A binder at this site on an mRNA interferase from Acidobacteriota faced a mixed chemical problem. Prolines, leucines and a tyrosine offered nonpolar surface, glycines left backbone exposed, and arginines and glutamates placed both kinds of charge nearby. Every structure and binding effect described here was computed, not measured.

The target sequence was: MSPLSLTRTFPHRGEICLVRLDKNRPALVISSNALNRHALDVCVVPLTSVEHRKFTLRVELPAGEGGLERRSWAKCDQVTTLEKALLRYPPLGRLSSATLARVESAIKTALELP

The starting antibody Fv was: VH: QVQLQESGPGLVKPSETLSLTCTVSGFSLKDINIHWVRQAPGKGLEWLGVIATYGYTNFNTPFTSRLTISVDTSKNQFSLKLSSVTAADTAVYYCARDREHAFLHWGQGTLVTVSS VL: EIVLTQSPDFQSVTPKEKVTITCRASQSVDFFLHWYQQKPDQSPKLLIKHATELVSGIPSRFSGSGSGTDFTLTINSLEAEDAATYYCQQYFSPQPTFGQGTKLEIK

Computed backbone of the complex, before any changes:
């Protein structure tokens, strides 16, 4: 009975988590759920609340999207690997499929993938 | 204006299951995390668990065998069930909304008394 | 489990005094420590988040300080309405925990 009350203990792709670094920073989990479940590390896209109009690889996340309090941008040229232990639980929320697709497209551009 | 309101039976017999509902309004339910916290009369606050509408859950370890937390997004409702209750489970039960891991919004609480 | 120990358990205070309440964690919680106020027959109310951030709408006489294991809530120039029980709470671990509470009463 007891273990069946728990749903999951790893971050899912598309979720926004606070990450424990020098301070609490939001990041989007972009690695596959197979990696997120089994590996010690996950890949994330850091977020910023600072607009930078000249960066075409910044995808806007409107306020309220993914549990974010303020308008933010995904820094899609800065995909980063982090230990899962640095992620704060619960996740803030999850991106819409449309917004996640825009992030995916920007990452493909940054990495020159088809 | 965010509003949370707990509801439930008030009185539950020992060994039975306590069932509570938290009804939420005043914001989108797409991406919210709801916590359950209880407070026995004259005692402090005790965290029970959390559920997010996107599927994350976690429970306070002593309660993992007895506690179920669920959400029905079509009804804007979060539910708590605690099985095999005893007098030690008599408490005011709160639901609270998590904002960046702090509990900013709380319901008014509902007292559940476990008595035969 | 991360245990939070508050001090004092109880304090009788006079209006306009400066009041301090401490919270000590059994292990580091970095900045992930929050303070709540609970008046009789009311729900808890968030005062300070992340150790030092005053919540919008909370009077500026409230402040928080500390990091790691030692934290302080300060009420500068106490008001009669501040008579309440105060709780610290950590959310560094996946299972948040609360301190045992500090009750303030007005003399």
């Amino acid at each position: 009975m007891s273990p069946l009350s728990l749903t999951r203990t790893f971050p899912h792709r598309g979720e926004i988590c606070l990450v424990r670094l020098d301070k609490n920073r939001p990041a989007l989990v972009i690695s596959s759920n197979a990696l997120n479940r089994h590996a010690l590390d996950v890949c994330v896209v850091p977020l910023t609340s600072v607009e930078h109009r000249k960066f075409t690889l910044r995808v806007e996340l409107p306020a309220g999207e993914g549990g974010l309090e303020r308008r933010s941008w995904a820094k899609c040229d800065q995909v980063t690997t982090l230990e899962k232990a640095l992620l704060r639980y619960p996740p803030l929320g999850r991106l819409s499929s449309a917004t996640l697709a825009r992030v995916e497209s920007a990452i493909k551009t940054a990495l020159e993938l088809p | 204006q965010v509003q949370l309101q707990e509801s439930g039976p008030g009185l539950v017999k020992p060994s039975e299951t306590l069932s509570l509902t938290c009804t939420v309004s005043g914001f989108s339910l797409k991406d919210i995390n709801i916590h359950w916290v209880r407070q026995a009369p004259g005692k402090g606050l005790e965290w029970l668990g959390v559920i997010a509408t996107y599927g994350y859950t976690n429970f306070n370890t002593p309660f993992t065998s007895r506690l179920t937390i669920s959400v029905d997004t079509s009804k804007n409702q979060f539910s708590l069930k605690l099985s095999s209750v005893t007098a030690a489970d008599t408490a005011v039960y709160y639901c609270a909304r998590d904002r960046e891991h702090a509990f900013l919004h709380w319901g008014q609480g509902t007292l559940v008394t476990v008595s035969s | 489990e991360i245990v939070l120990t508050q001090s004092p358990d109880f304090q009788s205070v006079t209006p306009k005094e400066k009041v301090t309440i401490t919270c000590r964690a059994s292990q580091s919680v970095d900045f992930f420590l929050h303070w709540y106020q609970q008046k009789p027959d009311q729900s808890p109310k968030l005062l300070i988040k992340h150790a030092t951030e005053l919540v919008s709408g909370i009077p500026s006489r409230f402040s928080g300080s500390g990091s790691g294991t030692d934290f302080t809530l300060t009420i500068n120039s106490l008001e009669a309405e501040d008579a309440a029980t105060y709780y610290c709470q950590q959310y560094f671990s996946p299972q948040p925990t609360f301190g045992q509470g500090t009750k303030l009463e007005i003399k």

Antibody residues carry the prefix HC or LC, for heavy or light chain, and unprefixed residues belong to the target. Numbering is sequential along each chain. Each variant was made from, and compared with, the best design so far, the incumbent.

The first trial, HC Y54→T, replaced a CDR-H2 tyrosine that lay against P91 and G93 and hydrogen-bonded to the P91 backbone. Predicted binding was stronger, and the variant became the incumbent. Threonine kept the G93 contact and hydrogen-bonded to R8 through both backbone and side chain, which in this setting may have outweighed losing the ring.

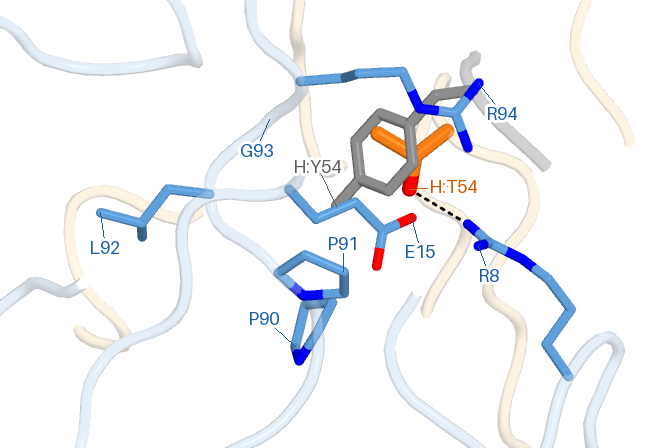
HC Y54→T is shown near R8, P91 and G93, with the old side chain gray, the new one orange and target residues blue. Only one of the repeated predictions is pictured each time, with dashes for its possible hydrogen bonds; a bond that most other predictions lack is treated as absent in the text.

In the second trial, HC N33→Y changed a CDR-H1 asparagine that touched P90 and hydrogen-bonded to the P91 backbone. Computed binding went down sharply, and the complex could not be modelled with confidence. The ring was possibly too bulky for so close an approach to the backbone.

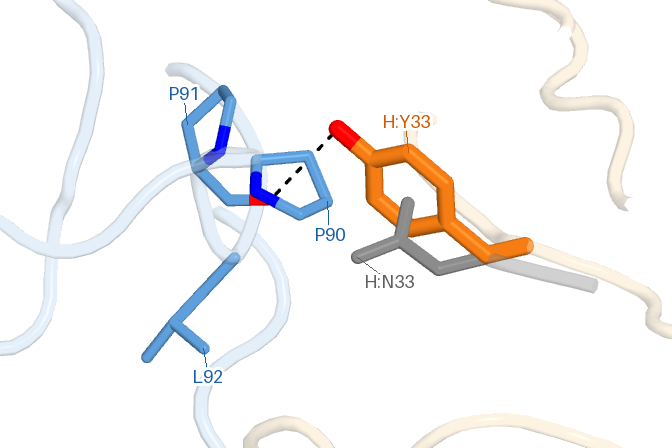
HC N33→Y is shown beside P90, P91 and L92.

The third trial, HC E100→A, removed a CDR-H3 carboxylate from a residue that only grazed L18 and L92. The variant scored level with the incumbent and was not kept. Alanine made similarly faint contacts, suggesting that glutamate had contributed little overall.

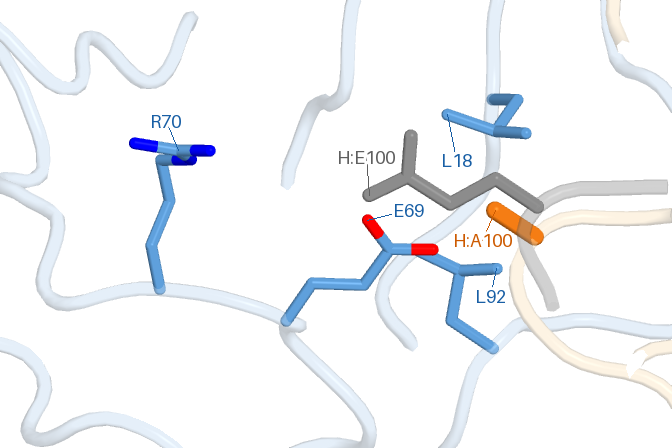
HC E100→A is shown with L18, E69 and L92.

HC Y56→D, the fourth trial, replaced a CDR-H2 ring that rested on Y89, P90 and P91. It was predicted to be very harmful, and no reliable binding arrangement emerged. A short, charged side chain was presumably a poor cover for this largely nonpolar patch.

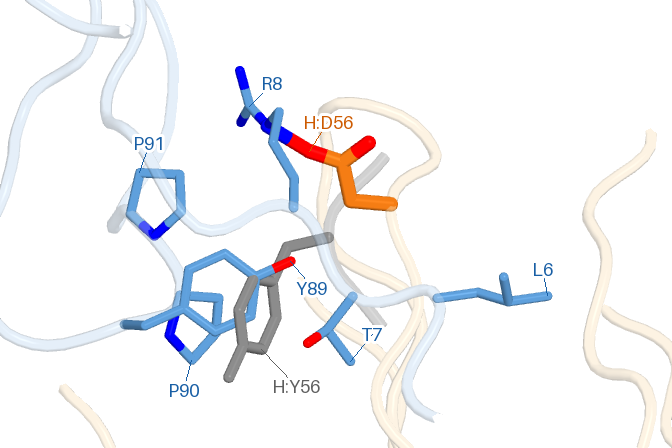
HC Y56→D is shown beside Y89, P90 and P91.

The fifth trial made HC F59→T in CDR-H2, where phenylalanine touched S5. Predicted binding hardly moved, and the incumbent stayed. Threonine found no lasting partner, so the S5 contact appeared dispensable.

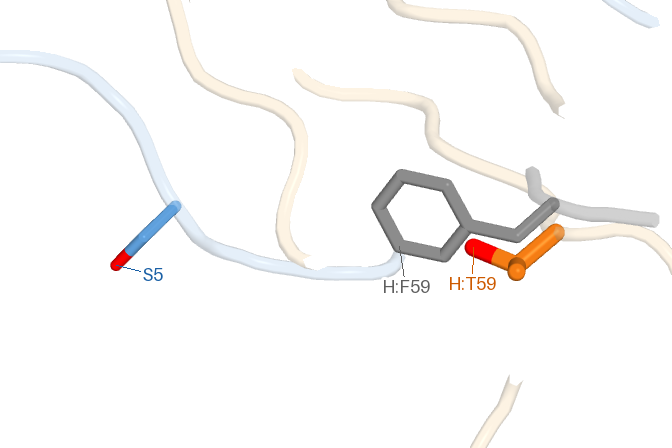
HC F59→T is shown near S5.

The sixth trial combined HC N33→H, HC N58→W and HC H101→Y. HC N33 held P90 and the P91 backbone, while HC N58 in CDR-H2 brushed S5 and L6. HC H101 in CDR-H3 nestled among L18, R88, Y89 and P90, hydrogen-bonding to R88 and the P90 backbone. The variant scored far below the incumbent and could not be placed reliably on the target. Crowding by larger side chains was plausible, but no single replacement could be blamed.

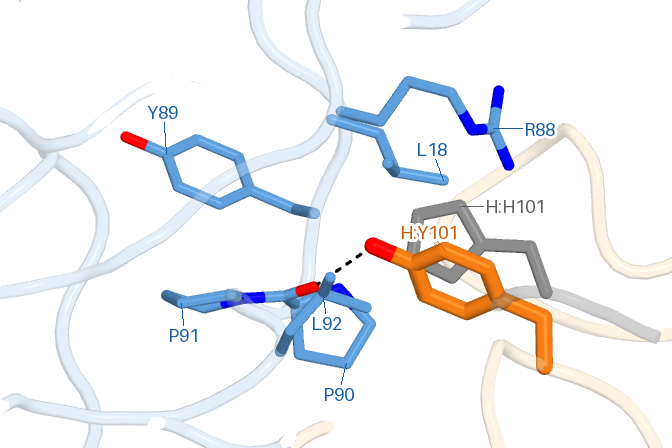
HC H101→Y is shown among L18, R88, Y89 and P90.

HC L29→T, HC R97→H and LC H50→L made up the seventh trial. The first two positions, in CDR-H1 and CDR-H3, had no persistent target contact, and the third, in CDR-L2, skimmed N24. The set was predicted to be harmless but was not adopted. The new residues were equally detached, yet HC T54 gained E15 and P91, HC T57 bonded to T7, HC D31 lost G93 and R94, and HC N33 lost P90. These shifts may have cancelled.

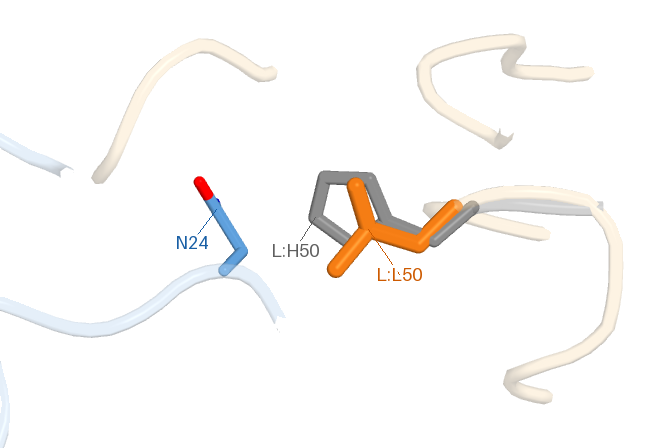
LC H50→L is shown near N24.

The eighth trial joined HC D31→N, HC F59→Y and LC F31→S. HC D31 in CDR-H1 touched G93 and hydrogen-bonded to the R94 backbone, HC F59 met S5, and LC F31 in CDR-L1 lay on K23 and N24. Computed binding was about the same, leaving the incumbent in place. Asparagine added contact with G66 and G67, and the tyrosine's backbone bonded to S5, but serine lost touch with the target, perhaps offsetting those gains.

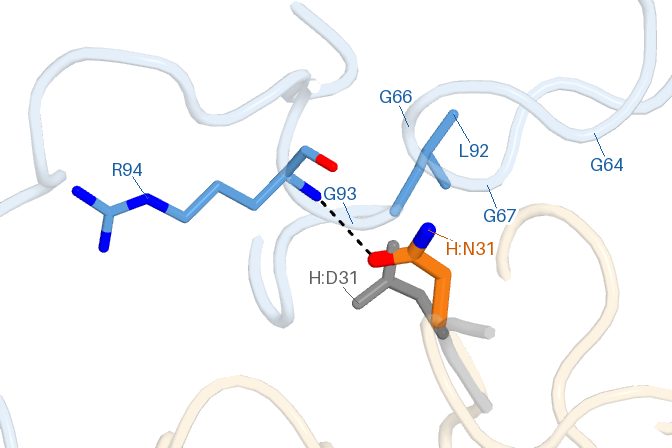
HC D31→N is shown with G66, G67, G93 and R94.

In the ninth trial, HC E100→Y revisited the glutamate that scarcely reached L18 and L92. The replacement was predicted to be helpful and was carried forward. Tyrosine packed against L18, E69 and L92 and hydrogen-bonded to the E69 backbone. Elsewhere HC D31 bonded to the G67 backbone, HC T54 gained P91 and R94, and HC F59 left S5. Since alanine had made no difference, the benefit probably came from filling the space rather than removing the charge.

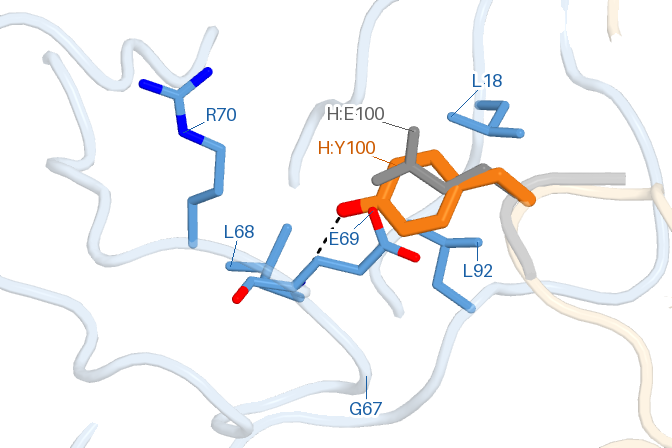
HC E100→Y is shown among L18, E69 and L92.

LC F32→Q, the tenth trial, exchanged a CDR-L1 ring that contacted R20, N24 and R88. The variant scored alongside the incumbent and was set aside. Glutamine still lay against R88 and hydrogen-bonded to both it and N24, so polar contacts apparently compensated for lost packing.

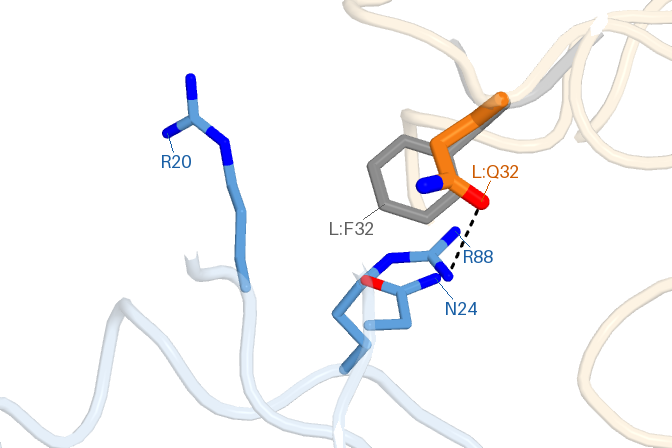
LC F32→Q is shown with R20, N24 and R88.

The eleventh trial, HC T54→Y, restored tyrosine where threonine now touched P91 and G93 and bonded through its backbone to R94. Predicted binding was much weaker. Tyrosine recovered its bond to the P91 backbone and HC T57 gained one to T7, but the R94 bond vanished, as did that between HC D31 and G67. The ring may have fitted poorly with its neighbours in this design, though the contacts did not explain so large a drop.

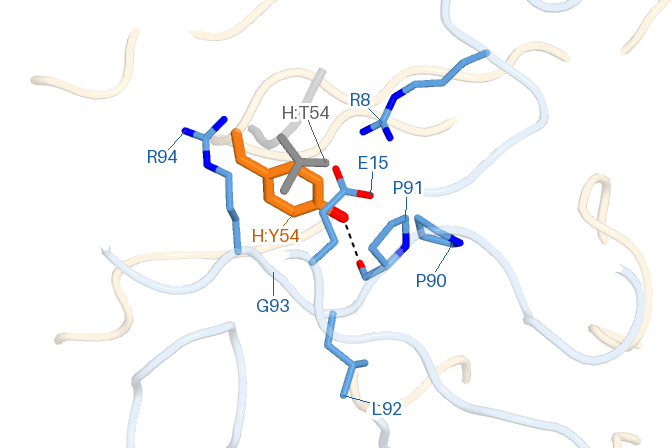
HC T54→Y is shown near P91, G93 and R94.

In the twelfth trial, LC Y91→F took the hydroxyl from a CDR-L3 residue whose backbone hydrogen-bonded to R88. Computed binding held steady, and the incumbent remained. Phenylalanine preserved that bond and touched P90, suggesting that the hydroxyl was unnecessary.

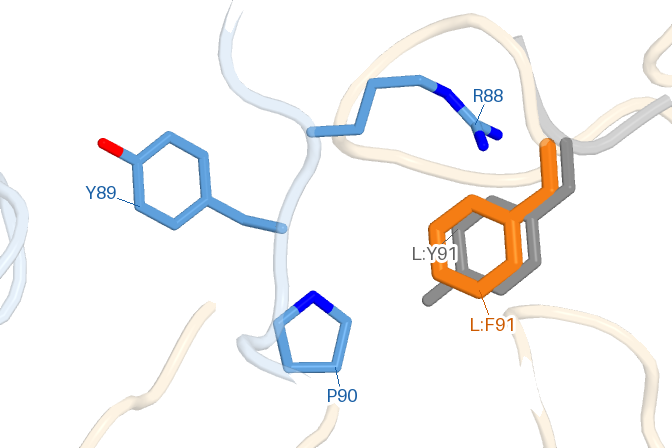
LC Y91→F is shown beside R88, Y89 and P90.

The thirteenth trial, LC F92→Q, altered the adjacent ring, which leaned on R20. The replacement was predicted to be harmless, though it was not retained. Glutamine only brushed R20 and R88, so the ring's packing had probably been worth little.

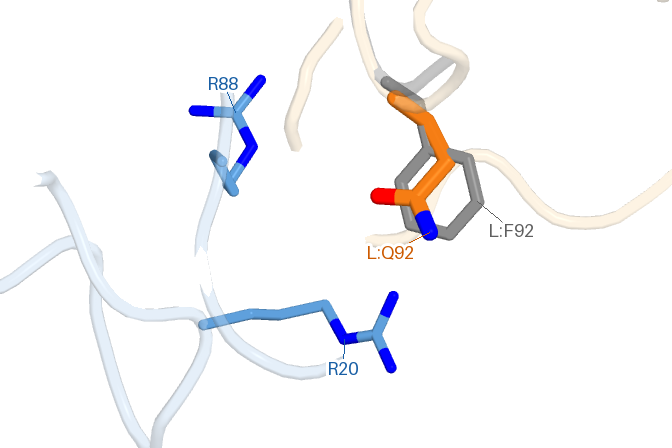
LC F92→Q is shown with R20 and R88.

HC H101→E, the fourteenth trial, replaced the histidine that contacted L18, R88, Y89 and P90 and hydrogen-bonded to R88 and the backbones of Y89 and P90. The variant scored below the incumbent. Glutamate formed a salt bridge with R88 and a hydrogen bond with N24, but gave up Y89 and P90, while several other contacts shifted. The ion pair seemingly could not repay the lost fit and the cost of stripping water from a carboxylate.

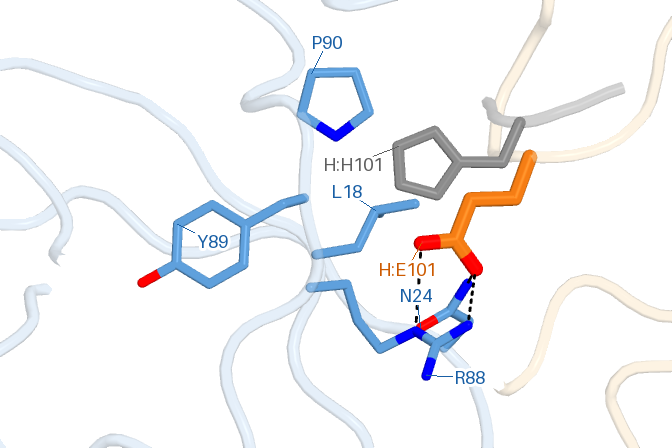
HC H101→E is shown among N24, R88, Y89 and P90.

The fifteenth trial brought together HC D31→N, HC T54→Y and LC Y91→S. The aspartate touched G66 and G93 and bonded to the G67 and R94 backbones, the threonine engaged P91, G93 and R94, and the backbone of LC Y91 bonded to R88. Computed binding went up, and all three replacements entered the incumbent.

HC N31 covered G66, G67 and G93 and kept the R94 bond. HC Y54 spread across E15, P91, L92, G93 and R94, bonding to the P91 backbone. LC S91 merely grazed Y89, while the LC F92 backbone took up a bond to R88. HC Y56 reached R8 and HC Y100 reached L68, although HC H101 lost its bonds to R88 and Y89. Because HC T54→Y alone had been predicted to be very harmful, one or both companions probably let the interface settle differently around the ring. Their separate shares remained unknown.

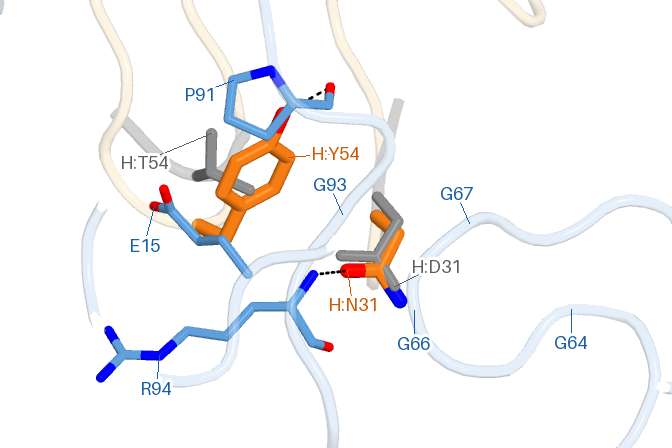
HC D31→N and HC T54→Y are shown with E15, G66, G67, P91, G93 and R94.

In the sixteenth trial, HC T57→D changed a CDR-H2 residue lightly touching L6, T7 and R8. Predicted binding was essentially unchanged, and the incumbent stood. Aspartate hydrogen-bonded to S5, but HC Y54 lost E15 and HC Y100 lost L68, possibly an even trade.

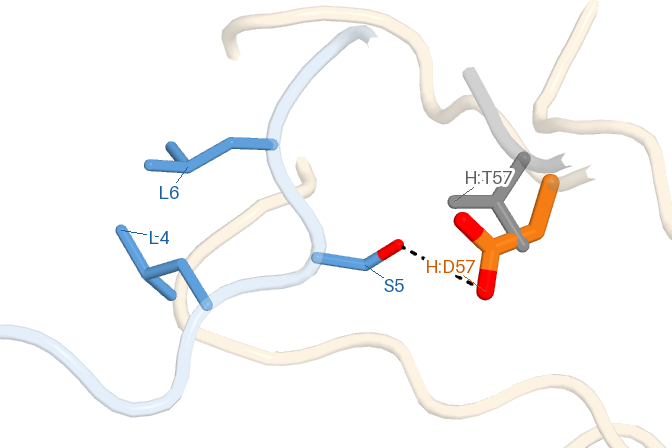
HC T57→D is shown near L4, S5 and L6.

The best design overall came from the fifteenth trial, with predicted binding far stronger than at the start. It carried HC D31→N, HC E100→Y and LC Y91→S, and HC position 54 had returned to its original tyrosine.

Its sequence was: VH: QVQLQESGPGLVKPSETLSLTCTVSGFSLKNINIHWVRQAPGKGLEWLGVIATYGYTNFNTPFTSRLTISVDTSKNQFSLKLSSVTAADTAVYYCARDRYHAFLHWGQGTLVTVSS VL: EIVLTQSPDFQSVTPKEKVTITCRASQSVDFFLHWYQQKPDQSPKLLIKHATELVSGIPSRFSGSGSGTDFTLTINSLEAEDAATYYCQQSFSPQPTFGQGTKLEIK

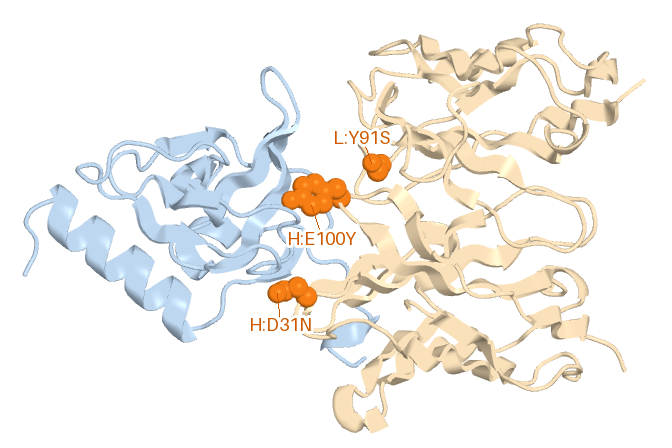
The whole final complex is shown with the target pale blue, the binder pale orange and side chains that differ from the start as orange spheres.

The predictions favored a binder that covered the stretch from R88 to R94 and hydrogen-bonded to its backbone. That meant a compact amide at HC N33, an aromatic ring at HC Y56 over Y89 and the prolines, and histidine at HC H101 for both packing and hydrogen bonding. HC Y100 added a large ring against L18 and L92, with a bond to the E69 backbone. HC position 54 depended on context, favoring threonine as a single replacement but accommodating tyrosine alongside HC N31 and LC S91.

Salt bridges from HC R99 to E69 and from LC D30 to R20 were present in the final model, though their worth went untested. HC T57, HC F59, LC F32 and LC F92 tolerated polar replacements. The predictions argued against bulk at HC N33, against a carboxylate in place of HC Y56 or HC H101, and against assuming that a replacement would behave the same alone and in combination.